Shaping a minibinder against lipoprotein LppU

This site on the lipoprotein LppU poses an awkward chemical problem. Its strands and loops mix positive, negative and neutral polar groups with a few tyrosine and proline rings, so a binder must make up for the water it displaces.

Target sequence: MIRPATLALGAVLSMVAMSGCQSAPPAEPPGPNYAKIPDQFPDPATTTTAGAEEAPVGSCVKITGKRTNAAMVLTKCESPDATHRIVQRVVEPKDCVRDVDRRYYRNTPAGEWTACLDLYWANPGCLSITDEATRAVPCNDTTAPRRFRATNLVLNAPNGNMCTGYAHPIRRFTICTELVR

Starting binder: MDFRSVYIEKRDLRREIRRHRLRVRRSNRRFKGRPVYEFRQDGRVYYFYLYRDDDDNAIVFQIR

Backbone model:
Amino acid sequence: MIRPATLALGAVLSMVAMSGCQSAPPAEPPGPNYAKIPDQFPDPATTTTAGAEEAPVGSCVKITGKRTNAAMVLTKCESPDATHRIVQRVVEPKDCVRDVDRRYYRNTPAGEWTACLDLYWANPGCLSITDEATRAVPCNDTTAPRRFRATNLVLNAPNGNMCTGYAHPIRRFTICTELVR
Amino acid sequence: MDFRSVYIEKRDLRREIRRHRLRVRRSNRRFKGRPVYEFRQDGRVYYFYLYRDDDDNAIVFQIR
Repeated sequence: MIRPATLALGAVLSMVAMSGCQSAPPAEPPGPNYAKIPDQFPDPATTTTAGAEEAPVGSCVKITGKRTNAAMVLTKCESPDATHRIVQRVVEPKDCVRDVDRRYYRNTPAGEWTACLDLYWANPGCLSITDEATRAVPCNDTTAPRRFRATNLVLNAPNGNMCTGYAHPIRRFTICTELVR
Repeated sequence: MDFRSVYIEKRDLRREIRRHRLRVRRSNRRFKGRPVYEFRQDGRVYYFYLYRDDDDNAIVFQIR
């Protein structure tokens, strides 16, 4: 005997349990991925093959160490550790599009290369941004100082006057952020 | 020479120098025709040169 639609009595209870809306307690709010810029705003051109294995464009990274001795470590963009995304690779730091959030430079006998980086605003998640470091942290991690989260992506923005956050006036978008707490 | 270099804004480098009380001196090195400066941090010697003619950026690197 099959469960016909007349099991609305039991089906309501069973289907409510299977509805997922109420029984799935994801801490993640629904919302856009502010790290993903729409296709009409493509990444700037990469101009070197040097560093292709160390800094593949499109990859996410975490940056570790003091600002005077930082190291860049590749990570999956889905990783909770990702802090930046490589948007471009060029020879010298001056060749990055000027509104990138950060640059990671190597000068080797085989050649020099620069990874041009934007902050990676995963949703959910926060970046703890201090003068010493940027770390990816849960937004509710009260042990981490200065936790920011992205709240909006403003397209066709020639400056950052619309909100507090990270303006990219050359590429014409702004990531709006807020300090948690 | 294979070494890791860091691109840093001059104001951020100045902040690091002040925060960690780094003693900066001019070295006798030049790089790409630019003067090179040095400091010690965490038992290591670091070098930097001002990257552009507007002097708002630096490259920090180590050598042995």

Below, residues numbered up to 64 belong to the binder, and higher numbers to the target. Each round makes swaps in the working design, the best so far, and is compared with it. All structures and outcomes are computed predictions, not measurements.

Problem 1. Binder D2 forms a salt bridge with target R106 and touches T108, while Y51 hydrogen-bonds to E92 and the K94 backbone. What does D2I+Y51Q do?

Solution. The variant scores about level and is set aside. Its pose is too uncertain to say what replaces those contacts.

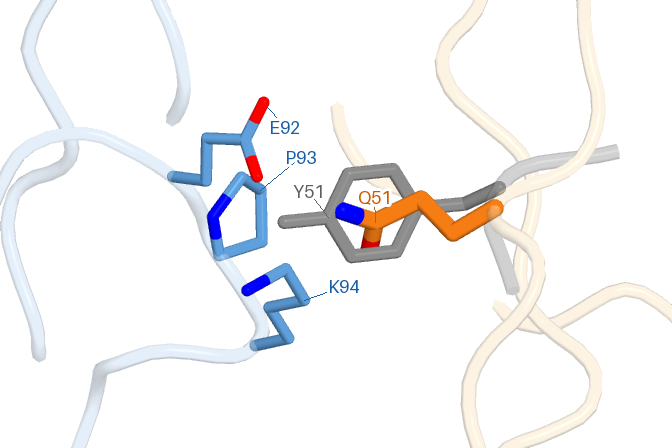
Y51Q near target E92, P93 and K94, with the old side chain gray, the new one orange and target residues blue. Here and below, any dashes link polar atoms that lie close in one sampled model; a bond that most other predictions lack is treated as absent in the text.

Problem 2. F3 rests on target N107, S5 on Y105, and E16 on R67 and T68, near the like-charged E132. How does F3V+S5G+E16V fare?

Solution. The modelled interface improves, and all three swaps are kept. V3 and G5 make backbone hydrogen bonds with N107 and Y105, while V16 touches T68. Better strand pairing and relief of charge repulsion may both contribute.

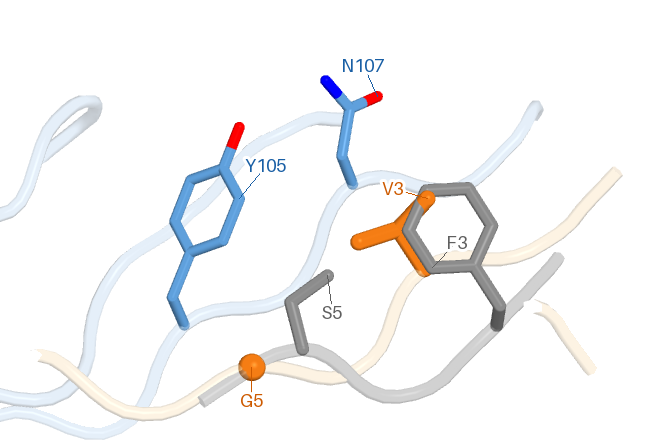
F3V+S5G beside target Y105 and N107.

Problem 3. V3 lies against target N107, its backbone bonding to R106 and N107. What follows from V3E?

Solution. Predicted affinity falls, so valine stays. Glutamate retains only the N107 backbone bond, suggesting that a nonpolar, strand-favoring residue seats this segment better.

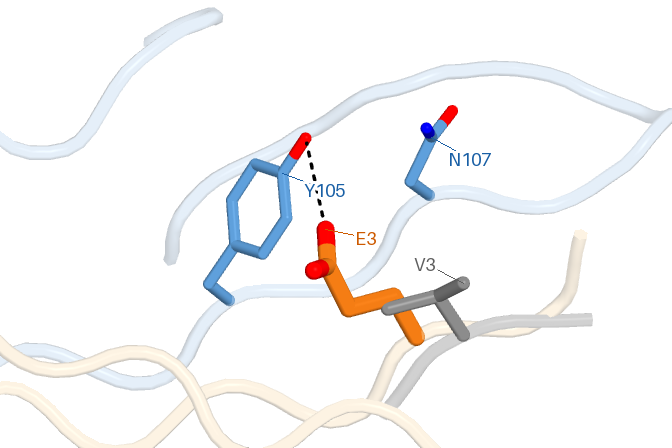
V3E beside target Y105 and N107.

Problem 4. Y7 contacts target P93 and R103, and I59 contacts P93 and Y105. What about Y7R+I59L?

Solution. The pair scores far below the working design, with no reliable pose. Arginine near R103 could be repelled, but this round cannot separate the swaps.

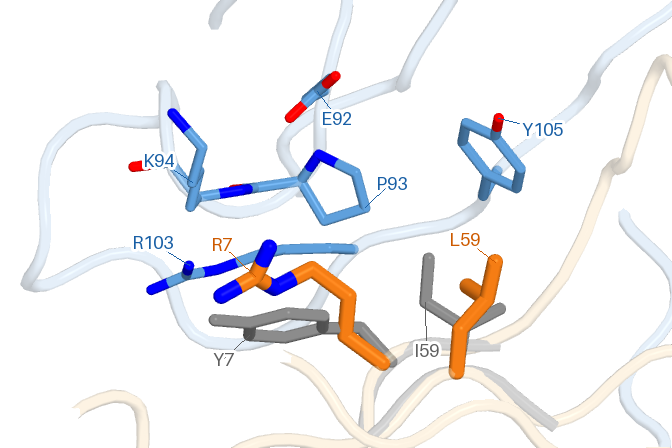
Y7R+I59L overlaid on the earlier pose, near target P93, R103 and Y105.

Problem 5. Loop residue Y51 now only grazes target P93 and K94. Does Y51H change anything?

Solution. The swap is computed to be unfavorable. Histidine settles against both residues, and target T68 gains a bond from Q41 but loses V16. These contacts do not clearly explain the decline.

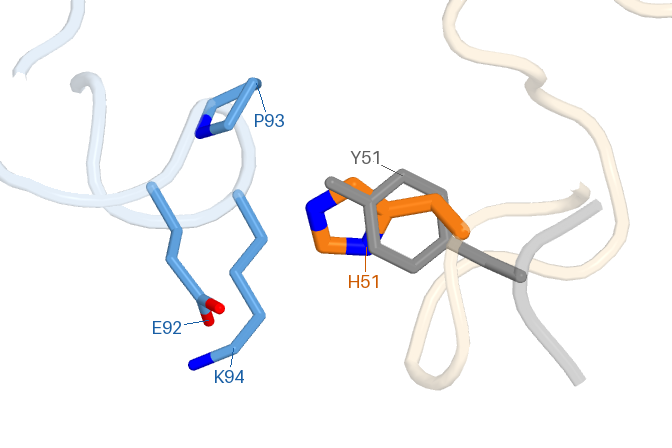
Y51H near target E92, P93 and K94.

Problem 6. D2 pairs with target R106, R4 bonds to N69 and leans on Y104 and R106, and H20 bonds to E132. How does D2W+R4Y+H20L compare?

Solution. The modelled interface deteriorates. W2 meets T108 and P109, Y4 touches R106, and L20 has no steady partner. The new packing probably fails to repay the lost salt bridge and hydrogen bonds.

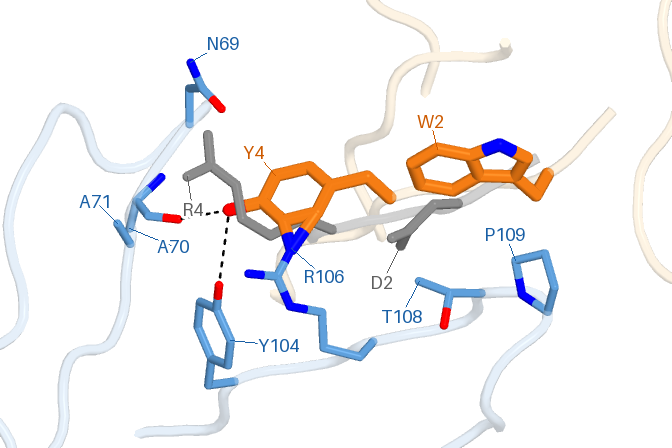
D2W+R4Y near target N69, Y104, R106, T108 and P109.

Problem 7. V3 and G5 pair with the target backbone, and loop residue K32 forms salt bridges with E92 and E112. What does V3Y+G5L+K32M do?

Solution. Predicted affinity falls sharply, and the binder's placement becomes uncertain. Methionine cannot form those salt bridges, and larger side chains may crowd the paired strands.

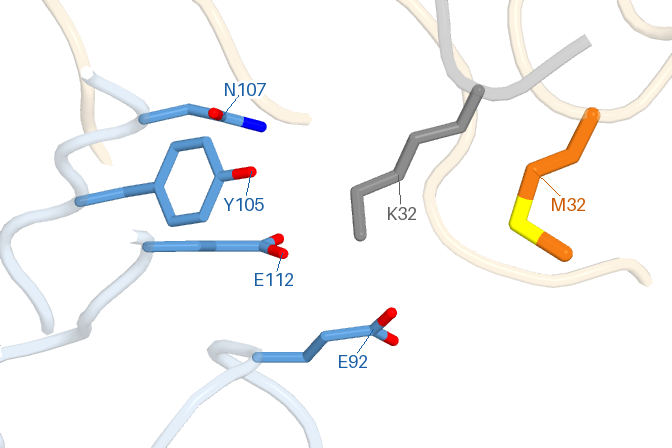
K32M overlaid on the earlier pose, near target E92 and E112.

Problem 8. R4 bonds to target N69 and rests on Y104 and R106, while helix residue V16 touches T68. What comes of R4Q+V16H?

Solution. Predicted affinity rises, and both swaps carry forward. Q4 keeps the packing and hydrogen-bonds to Y104 and the A70 backbone, while H16 bonds to T68. Both seem well sized to reach polar partners.

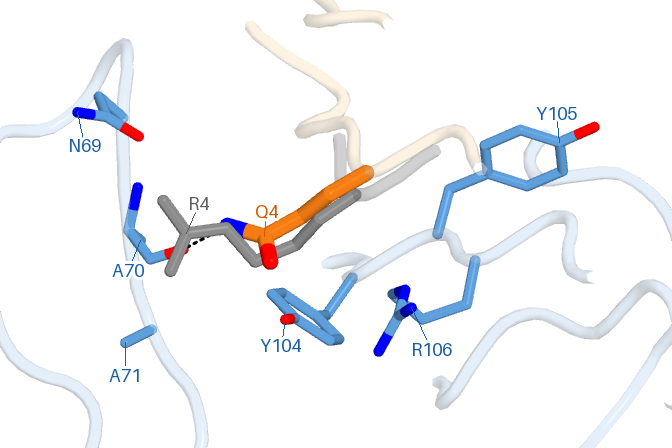
R4Q among target N69, A70, Y104 and R106.

Problem 9. Helix residue D12 makes a salt bridge with target R67. What is the effect of D12A?

Solution. The result is essentially unchanged, and D12 stays. Alanine makes no lasting contact, so the bridge may add little, perhaps because water competes for both charges.

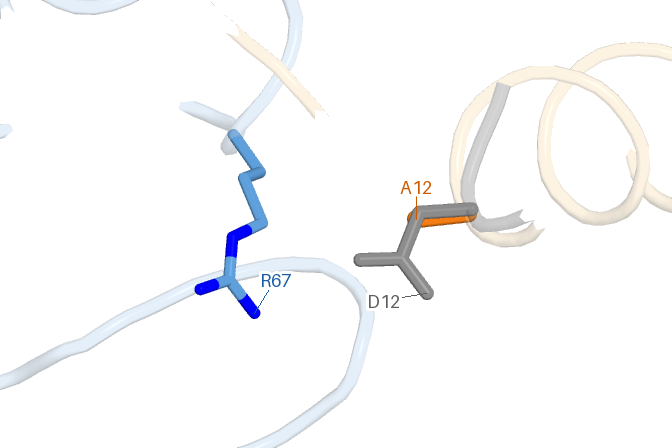
D12A beside target R67.

Problem 10. Loop residue F31 lies on target Y105, and strand residue Y46 hydrogen-bonds to N69. How does F31Y+Y46L fare?

Solution. The pair is computed to be favorable and joins the working design. Y31 keeps the ring contact and bonds to Y105 and N107, while L46 simply touches N69. The added hydroxyl plausibly helps, though neither swap is tested alone.

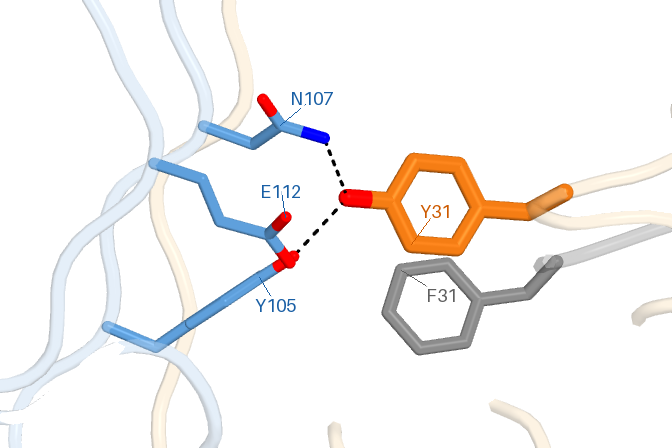
F31Y near target Y105, N107 and E112.

Problem 11. D2 pairs with target R106 and touches T108, while I59 sits on P93. What happens with D2Q+I59Y?

Solution. The modelled interface deteriorates badly. Q2 only brushes N107 and P109, Y59 moves to Y105, and V3 and Q4 lose hydrogen bonds. Lost charge pairing, added bulk or both may unseat the first strand.

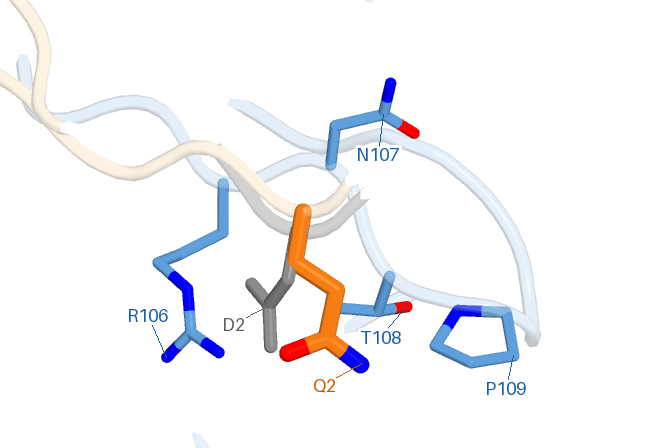
D2Q near target R106, N107, T108 and P109.

Problem 12. Q4 bonds to target A70 and Y104, R19 pairs with E132, and R44 skims N69. What does Q4R+R19E+R44E bring?

Solution. Predicted affinity falls steeply. R4 trades glutamine's bonds for one to N69, E19 sits near the like-charged D131, and E44 finds no stable partner. Repulsion and a loosened first strand are likely contributors.

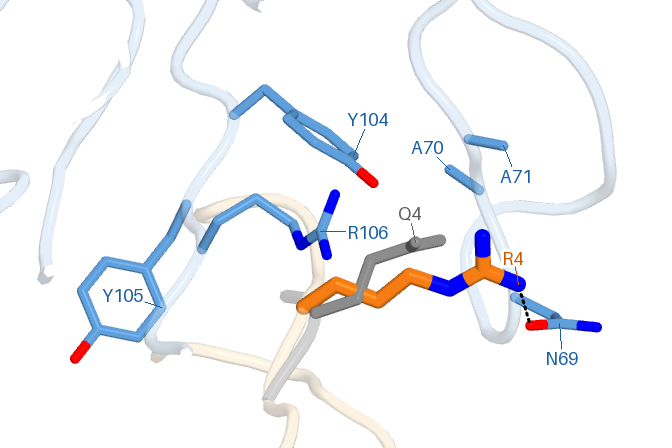
Q4R among target N69, A70, Y104 and R106.

Problem 13. Y31 bonds to target Y105 and N107, V60 touches T68, and R64 lies near the like-charged R106. How does Y31T+V60T+R64Y compare?

Solution. It scores far below the working design. T60 gains a bond to the T68 backbone, but T31 and Y64 make no steady contact, and Y7 loses its backbone bond with R103. Losing the tyrosine at 31 may outweigh any gains.

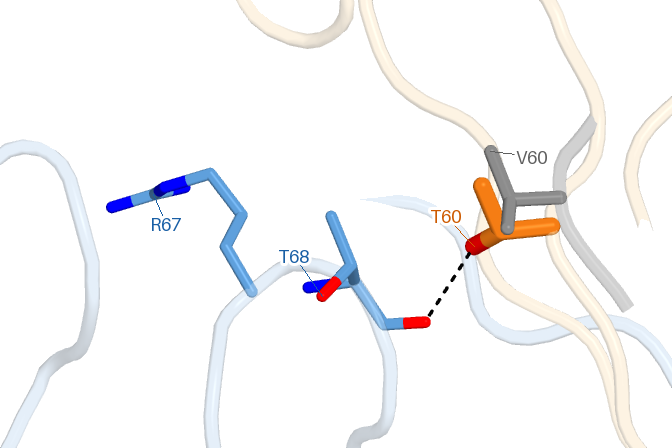
V60T beside target R67 and T68.

Problem 14. Q4 bonds to target A70 and Y104, Y7 lies on P93 and R103, and Y31 bonds to Y105 and N107. What about Q4L+Y7R+Y31L?

Solution. The set is computed to be strongly unfavorable, and no trustworthy pose emerges. Leucines cannot supply the side-chain hydrogen bonds, and Y7R, shared with round 4, is again a suspect.

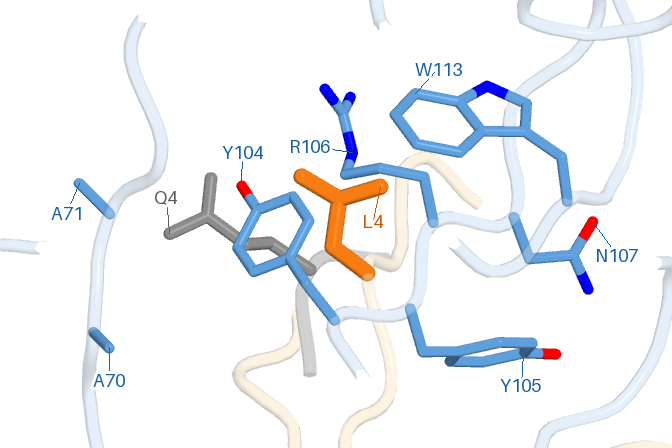
Q4L overlaid on the earlier pose, near target A70, Y104 and R106.

Problem 15. Strand residue R44 makes only glancing contact with target N69. What does R44E do alone?

Solution. The modelled interface deteriorates. E44 gains a hydrogen bond to N69, but D2 and V3 lose their links to R106. The cost seems to arise away from the swap, by an unclear route.

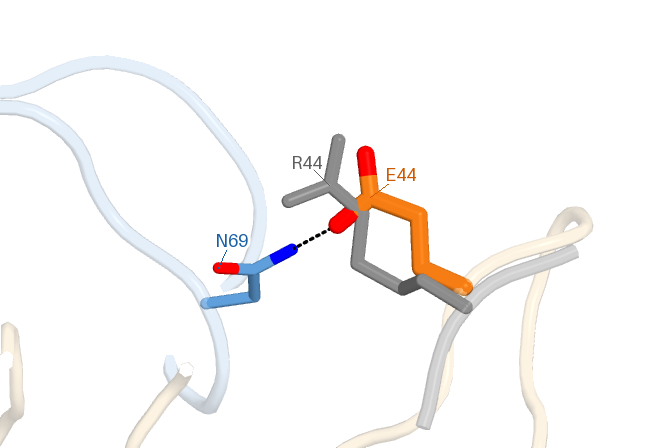
R44E beside target N69.

Problem 16. I59, on the fourth strand, rests against target P93. Does I59L matter?

Solution. It scores above the working design and is adopted. Leucine lies against Y105 instead. Isoleucine and tyrosine have also reached that ring, so the benefit probably reflects leucine's particular shape.

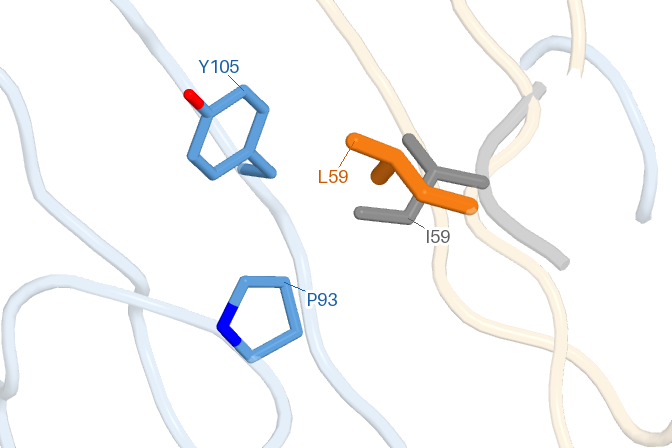
I59L near target P93 and Y105.

Problem 17. D12 pairs with target R67, Y51 touches K94, and L59 touches Y105. What follows from D12Q+Y51F+L59Y?

Solution. Predicted affinity falls a long way. Q12 hardly reaches R67, F51 disengages, Y59 shifts to P93, and positions 2 to 4 lose polar contacts. Round 11 shows similar losses, suggesting that tyrosine is too bulky at 59.

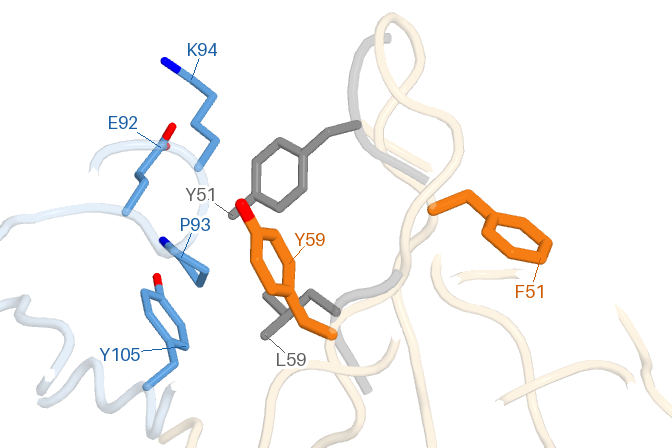
Y51F+L59Y near target P93, K94 and Y105.

Problem 18. V3 lies on target Y105 and N107 and bonds to R106 and N107, while G5 pairs with the Y105 backbone. How does V3I+G5L fare?

Solution. The modelled interface deteriorates severely. L5 contacts Y105 and N107, I3 barely meets the target, and both positions lose their backbone bonds. Leucine at 5, also present in round 7, may wedge the strands apart.

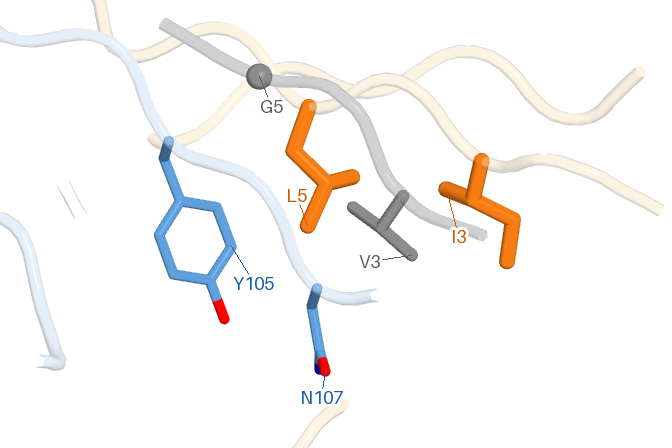
V3I+G5L beside target Y105 and N107.

The best design is that of round 16, which scores far above the start and carries F3V+R4Q+S5G+E16H+F31Y+Y46L+I59L.

Final binder: MDVQGVYIEKRDLRRHIRRHRLRVRRSNRRYKGRPVYEFRQDGRVLYFYLYRDDDDNALVFQIR

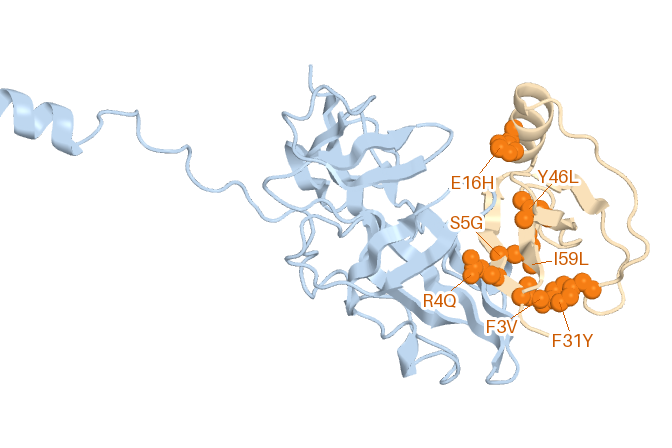
The final complex, with the target pale blue, the binder pale orange and side chains that differ from the start as orange spheres.

The predictions favor a binder whose first strand pairs with the target backbone at R103, Y105 and N107. That means compact, nonpolar V3, hydrogen-bonding Q4, tiny G5 and aromatic Y7, with acidic D2 facing target R106. Around target Y105 they favor tyrosine at 31 and leucine at 59. Farther out, H16 offers target T68 a hydrogen bond, L46 covers N69, and positive R19 and K32 meet the acidic pairs D131/E132 and E92/E112. Most of these preferences are inferred from grouped swaps, and I59L is the only gain shown alone.

The models argue against bulk at 5, tyrosine at 59, charge at 3 or 7, histidine at 51, and acids at 44 or facing target D131 and E132. Above all, they disfavor new contacts that come at the expense of the first strand's backbone pairing.